Scientist: The target is CutA, the periplasmic divalent cation tolerance protein from Pseudomonadota, and the binder is a helical miniprotein of 67 residues.

Target: MAQSMDDYILVMTTCPSEDVGLAIAKRLVSNSLAACVQQGGPVTSVYHWQGKLCEDREYPLFIKTRRALYAEVERAISELHPYELPEIIATPVTEALPGYLNWINDNTQS

Starting binder: SPDAEAERRFNQLMKLIYPDLKDRLRASSDEGERARLEQAIDELQRFIAAVRLAGLEDPSVYTQVMQ

Predicted complex (target, then binder):
């Protein structure tokens, strides 16, 4: 089976609540834009915004999908996310179980 | 479709309201105002999620909400 590790990505975003995160996760999976979305427990986000040091509770999403779908994933998150500038980043999957990669292929848009 | 347009308008509206409430909370040092803002934000988050989840099953929800 010929699989390139460059074909798969982990996309990450953070949500202001579990309910918002769940809505985004279900939209991505239901539209086959992601094979799996995991929502983590609350994290504390610390950052500067408009000259202030901010501290927020946020809920991360871990989105497993193919690189070819990144633009659609980004668009869907941007459309649904209540933030004007949501955190949306992707990192390549550099090592993975081959059967898991096949499962991603089977569960995302072709 | 009217339902898809309503969904887009719903999402656009949420991008205006939600950040404003968060900014007001960050700017407030009054304990009573902060409590009221936190409650309003929680209620808005629940409403947004409920509409989006219902819209997965029945997109006409967006048209109903936006009327």
């Amino acid at each position: 089976m010929a699989q390139s590790m460059d074909d798969y990505i982990l996309v990450m975003t953070t949500c202001p609540s579990e309910d918002v995160g769940l809505a985004i996760a279900k939209r991505l999976v239901s539209n086959s834009l992601a094979a799996c979305v995991q929502q983590g427990g609350p994290v504390t986000s610390v950052y500067h915004w408009q000259g202030k040091l901010c501290e927020d509770r946020e809920y991360p999403l871990f989105i497993k999908t193919r690189r070819a779908l990144y633009a659609e994933v980004e668009r869907a998150i941007s459309e649904l996310h209540p933030y004007e500038l949501p955190e949306i980043i992707a990192t390549p999957v550099t090592e993975a179980l081959p059967g898991y990669l096949n499962w991603i292929n089977d569960n995302t848009q072709s | 479709s009217p339902d898809a347009e309503a969904e887009r308008r719903f999402n656009q509206l949420m991008k205006l309201i939600y950040p404003d409430l968060k900014d007001r909370l960050r700017a407030s040092s009054d304990e009573g105002e902060r409590a009221r803002l936190e409650q309003a934000i929680d209620e808005l988050q629940r409403f947004i999620a409920a509409v989006r989840l219902a819209g997965l099953e029945d997109p006409s929800v967006y048209t109903q909400v936006m009327q």

Where do they meet?

Colleague: The site includes two helical stretches of the target, around A23 and E79, the loops carrying P16 and P82, and strand residues such as Y47 and D56. All structures and outcomes here come from computer predictions, with nothing measured in an assay. Each variant is compared with the working design, the best one so far.

Scientist: Binder N11 rests against target E79, and binder A49 against target D19. Do N11S and A49N together tend to improve or spoil binding?

Colleague: They are predicted to spoil it badly. No reliable binding pose emerges, so the contacts cannot tell us which substitution is responsible.

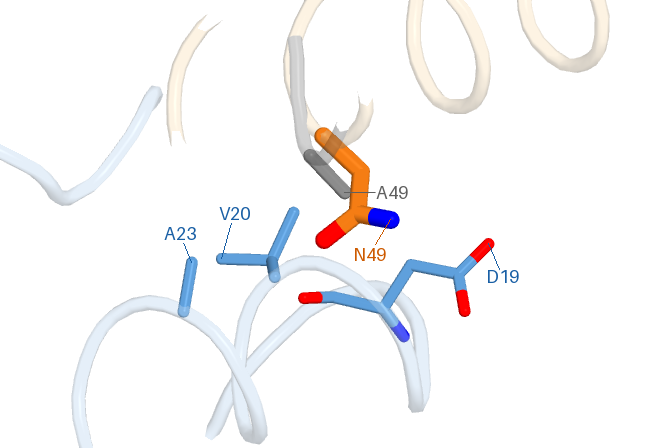
Binder substitution A49N beside target D19, V20 and A23, with the old side chain gray, the new one orange and target residues blue. Each close-up shows one of several predicted models, with close polar atoms joined by dashes; the text counts only contacts that most of the models share.

Scientist: E7, in the binder's first helix, forms a salt bridge with target R27. Could E7W weaken the interaction?

Colleague: Yes, the predicted weakening is large, and the binder's placement becomes uncertain. Tryptophan is bulky and uncharged, so it probably cannot replace a carboxylate as the arginine's partner.

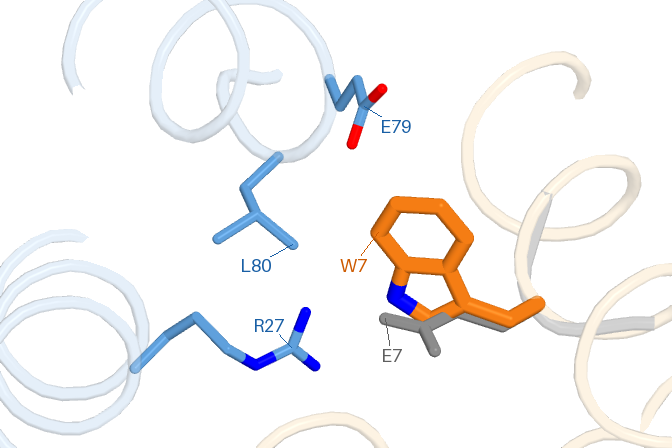
E7W overlaid on the earlier pose, near target R27, E79 and L80.

Scientist: Binder Y18 lies against target P16, P82 and Y83. Is Y18F favourable or unfavourable when paired with N11I, which changes the contact with target E79?

Colleague: Strongly unfavourable in the prediction, with no dependable pose. Both substitutions remove polar groups, and either could be to blame.

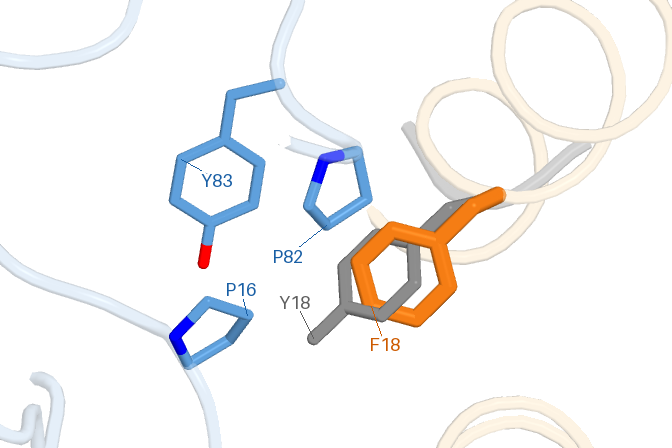
Y18F among target P16, P82 and Y83.

Scientist: Does Y18I alone, at that same proline and tyrosine patch, improve binding?

Colleague: No, predicted binding is far worse, and the docking is unresolved. A short, branched side chain probably cannot cover those target rings as a flat aromatic one does.

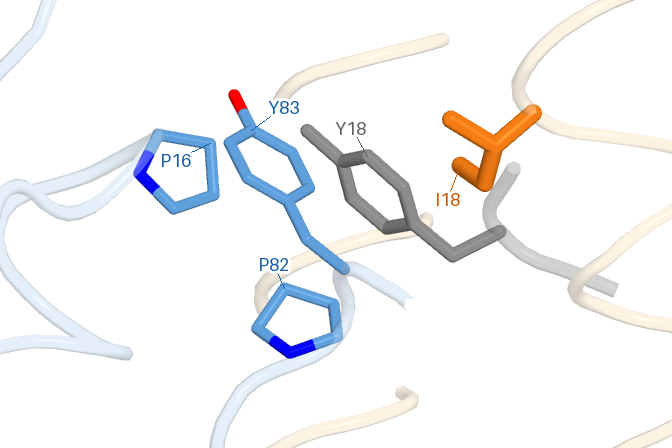
Y18I among target P16, P82 and Y83.

Scientist: Binder K15 hydrogen-bonds to the target backbone at S78 and H81 and, like binder N11, touches target E79. Do N11R and K15N improve or spoil binding?

Colleague: They are expected to spoil it severely, leaving no trustworthy pose. Asparagine may be too short to make lysine's backbone bonds, though the new arginine could also contribute.

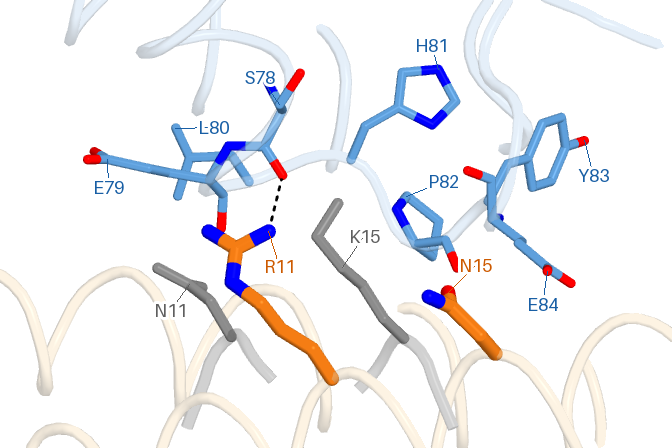
K15N and N11R along the target segment from S78 to E84.

Scientist: R52, in the binder's second helix, touches target A23 and L80 and hydrogen-bonds to the latter's backbone. Could R52M weaken the interaction?

Colleague: Unlikely; it is predicted to strengthen it. Methionine gives up the hydrogen bond, keeps both neighbours and reaches target I24. Binder A49 also gains target V20, and binder L56 gains target S30. A flexible, uncharged chain seems to suit this hydrophobic patch. R52M enters the working design.

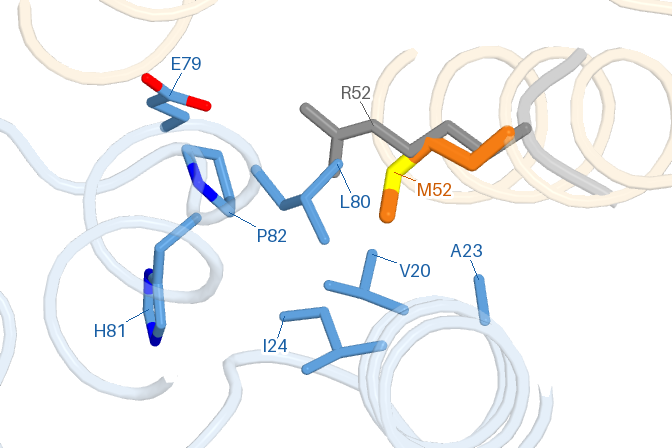
R52M near target A23, I24 and L80.

Scientist: Y62, in the binder's third helix, hydrogen-bonds to target R27. Is Y62W favourable or unfavourable?

Colleague: Unfavourable, as modelled. Tryptophan only grazes the arginine, which suggests that the tyrosine hydroxyl supplies a useful bond.

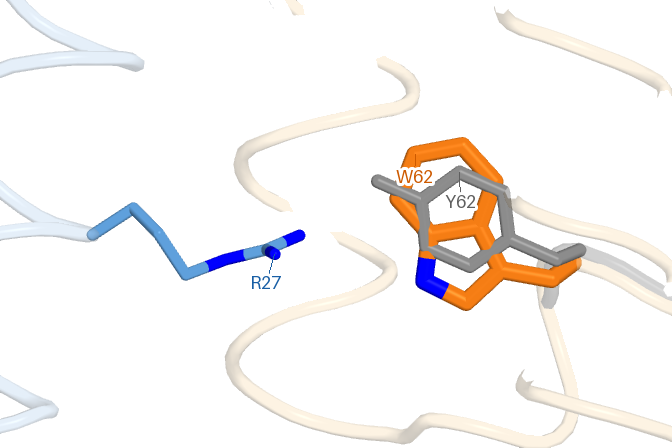
Y62W beside target R27.

Scientist: Binder N11 now hydrogen-bonds to the backbone of target E79 as well as resting against it. Does N11D improve binding?

Colleague: No, computed binding is much worse, with no settled pose. Aspartate is similar in size but lacks the amide's hydrogen-bond donor, and its charge probably repels the glutamate.

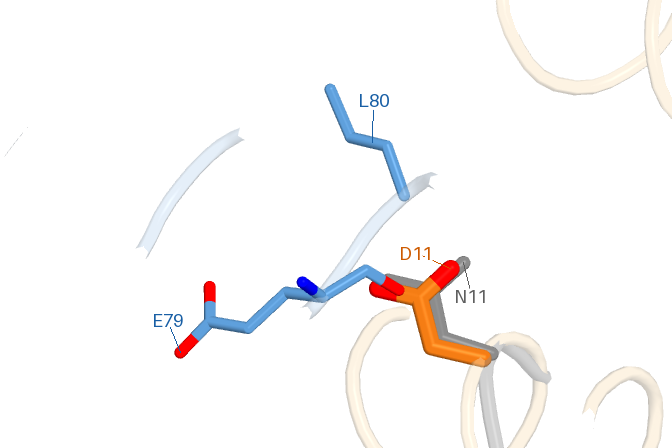
N11D overlaid on the earlier pose, near target E79 and L80.

Scientist: Binder L53 touches target A23 and K26. Does L53F tend to improve or spoil binding?

Colleague: It seems to do neither in the prediction. The ring meets target D19, L22 and A23, while binder L56 loses target S30. That looks like an even exchange of contacts, and leucine stays.

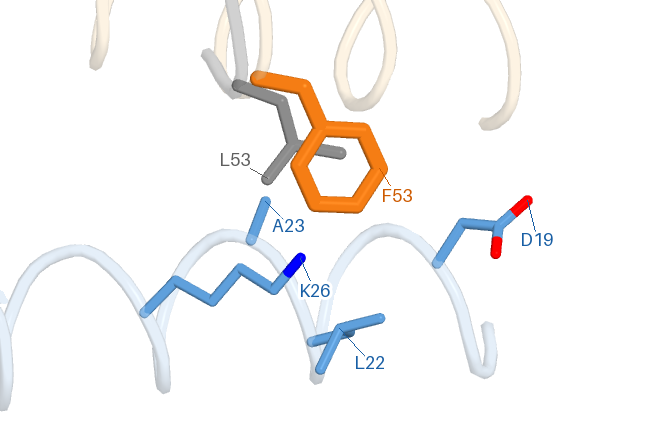
L53F near target D19, L22, A23 and K26.

Scientist: Binder P19 only brushes target P82 and E84, and binder I48 brushes that same proline. Could P19K with I48K weaken the interaction?

Colleague: Unlikely; the pair is predicted to strengthen it greatly. Binder K48 touches target V20 and hydrogen-bonds to the backbone of target L80, while binder K19 finds no consistent partner. Binder K15 trades its contact with target E79 for a backbone bond to target Y83, and binder Q45 trades target P16 for V20 and P82. The added backbone bonds may help, but neither substitution can take the credit alone. Both join the working design.

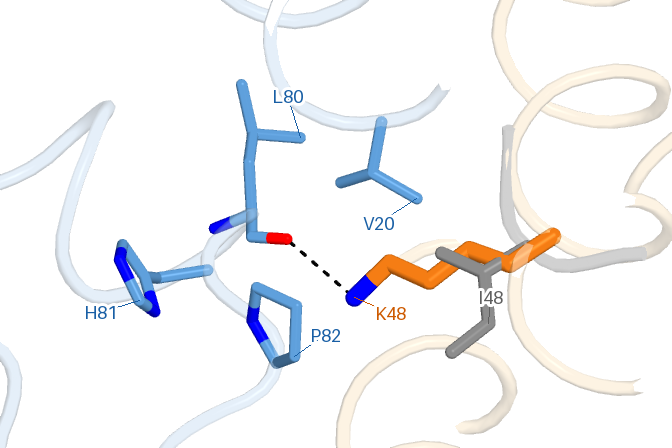
I48K near target V20, L80, H81 and P82.

Scientist: Binder Q12 scarcely reaches target E84. Is Q12R favourable or unfavourable?

Colleague: Neither; it looks neutral in the prediction and is not kept. Despite the opposite charges, no lasting contact forms, perhaps because the arginine stays in solvent.

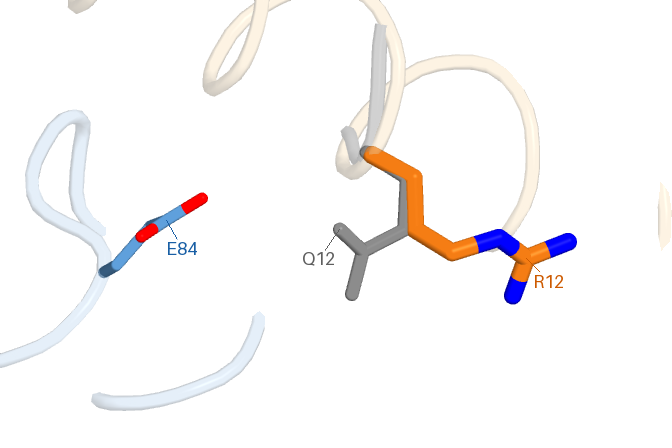
Q12R near target E84.

Scientist: Binder A49 sits against target D19 and V20, and binder L56 against target K26, R27 and S30. Do A49L and L56W improve binding?

Colleague: No, they make predicted binding far worse. Leucine keeps alanine's neighbours, but tryptophan only skims target R27 and N31. Binder E7 loses its salt bridge, binder N11 its backbone bond, and binder Y18 its contact with target P16, while binder D23 and A27 meet target W49. Extra bulk at either position may tilt the whole binder.

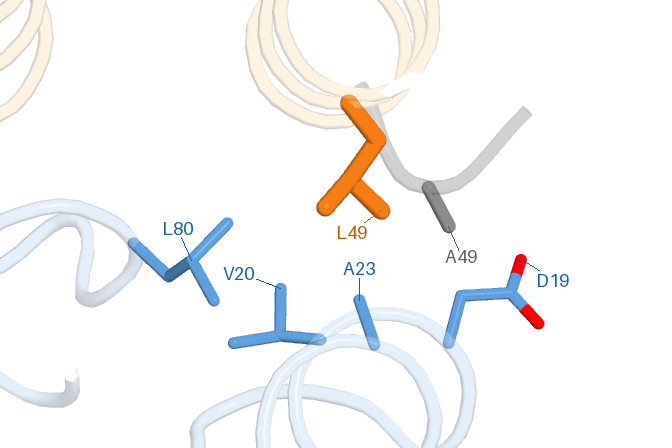
A49L near target D19, V20, A23 and L80.

Scientist: Binder M52 touches target A23, I24 and L80. Does M52L tend to improve or spoil binding?

Colleague: It is predicted to spoil it. Leucine misses target I24, although binder R46 gains a salt bridge with target D19 and binder L53 touches target K26. Methionine's unbranched chain may fit better in this setting.

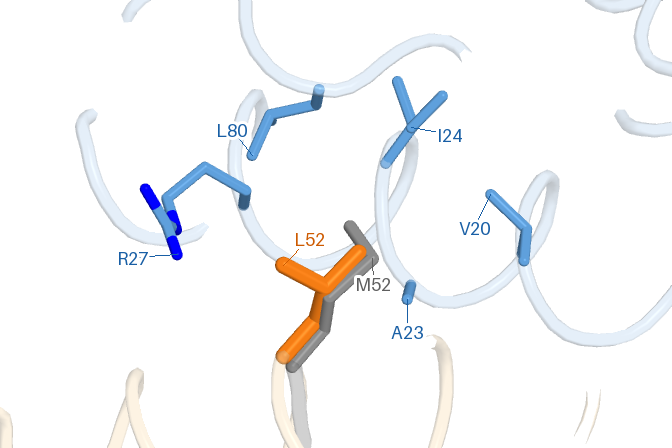
M52L near target A23, I24 and L80.

Scientist: Could A49K alone, replacing the alanine against target D19 and V20, weaken the interaction?

Colleague: Yes, it is expected to weaken it greatly. Lysine forms a salt bridge with target D19 and touches A23, yet binder positions 48 and 49 both lose target V20, and binder Q45 loses target P82. The long chain probably disturbs more packing than the charge pair repays.

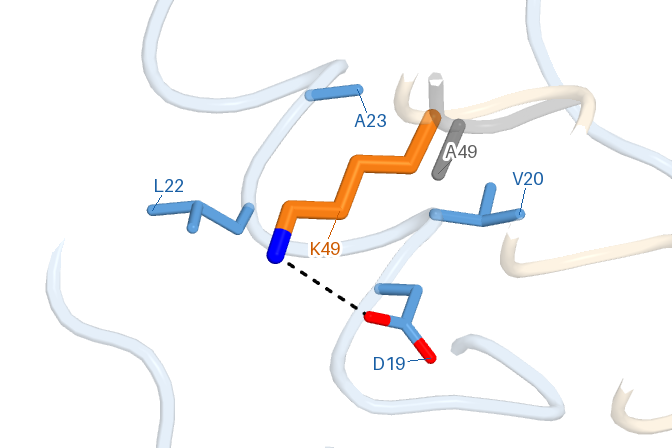
A49K near target D19, V20, L22 and A23.

Scientist: Back at binder Q12, on the fringe of target E84, is Q12L favourable or unfavourable?

Colleague: Neither; computed binding is about the same, so glutamine stays. Like arginine, leucine finds no stable partner, suggesting that this position contributes little.

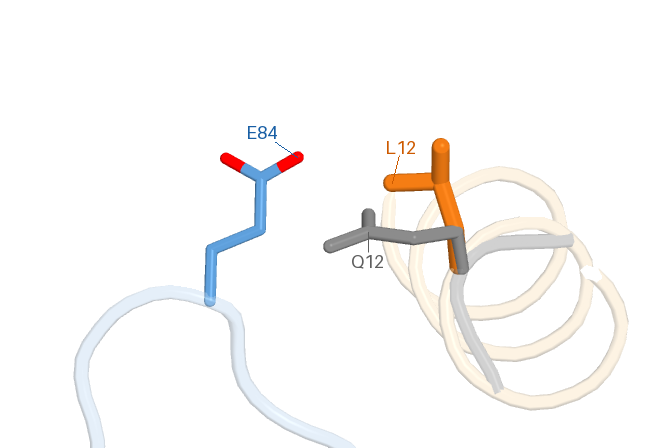
Q12L near target E84.

Scientist: Binder Q45 lies against target S17, V20 and P82. Does Q45L improve binding?

Colleague: Yes, in the prediction. Leucine keeps those neighbours and adds target P16, and this largely nonpolar surface probably prefers a hydrocarbon to an amide. Binder K15 and K48 also gain target P82, though binder K48 leaves target V20 and binder R26 loses a backbone hydrogen bond with target K52. Q45L is carried forward.

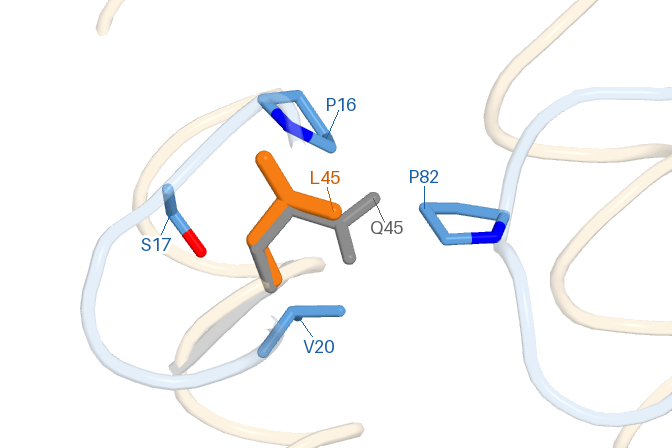
Q45L among target P16, S17, V20 and P82.

Scientist: Binder K48 bonds to the backbone of target L80 and touches P82, while binder M52 covers target A23, I24 and L80. Do K48I and M52I improve or spoil binding?

Colleague: They are predicted to do neither, and are not kept. The backbone bond and the contact with target I24 disappear, while binder L53 gains target K26. The contacts don't explain why this costs so little, but neither lost interaction appears essential.

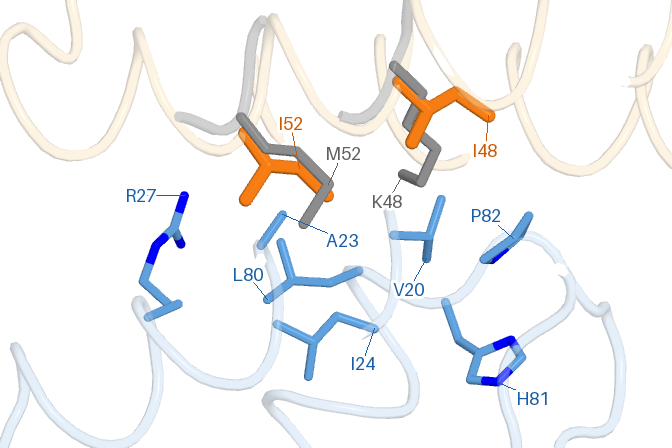
M52I and K48I near target A23, I24, L80 and P82.

Scientist: Binder E7 pairs with target R27, and binder Y18 covers target P16, P82 and Y83. Could E7R with Y18Q weaken the interaction?

Colleague: Yes, the modelled loss is large. The new arginine pairs with target E79 but sits close to the positive target R27, which also loses its bond to binder Y62. Glutamine retains only target Y83. Charge repulsion and lost ring packing are both plausible causes.

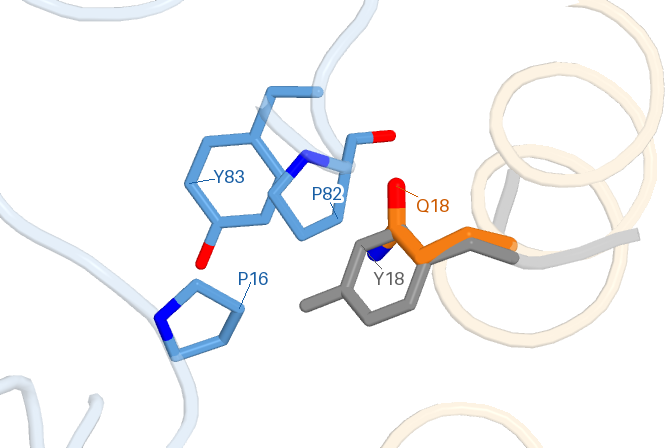
Y18Q among target P16, P82 and Y83.

Scientist: Binder L56 rests on target K26 and R27. Is L56G favourable or unfavourable?

Colleague: Neither; it is predicted to be neutral, and leucine stays. Glycine hardly reaches target R27, but the backbone of binder M52 gains a hydrogen bond to that arginine, perhaps offsetting the lost packing.

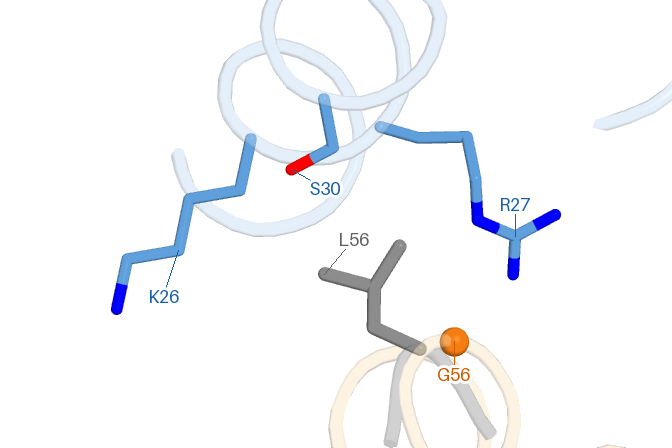
L56G near target K26, R27 and S30.

Scientist: Which design comes out best overall?

Colleague: The one carrying P19K, Q45L, I48K and R52M. It is predicted to bind far better than the start, with a confidently modelled interface.

Final binder: SPDAEAERRFNQLMKLIYKDLKDRLRASSDEGERARLEQAIDELLRFKAAVMLAGLEDPSVYTQVMQ

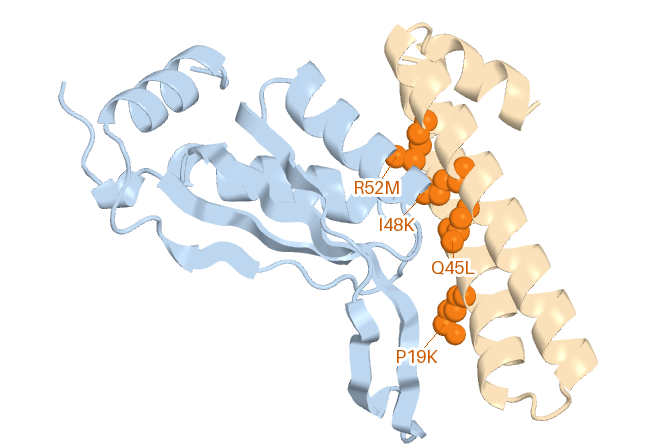
The final complex, with the target pale blue, the binder pale orange and side chains changed from the start as orange spheres.

Scientist: So what does this target want from a binder?

Colleague: On the binder's first helix, the predictions favour an acidic E7 facing target R27, a neutral amide at N11 beside target E79, and an aromatic Y18 over target P16, P82 and Y83. Binder K15 reaches the target backbone, though it is never changed alone. Binder K22 and R26 pair with target D56, but their importance is untested.

On the second helix, they favour a hydrophobic L45 by the target's prolines, a small A49 and a flexible, nonpolar M52 against target A23 and L80. On the third, they favour Y62 bonding to target R27. The binder lysines at 19 and 48 help when introduced together, although isoleucines at both 48 and 52 are tolerated.

Binder positions 12 and 53 accept the substitutions tried, and 56 accepts glycine. The predictions argue against bulk at binder position 49, a negative charge at 11, and losing the acid at 7 or the ring at 18.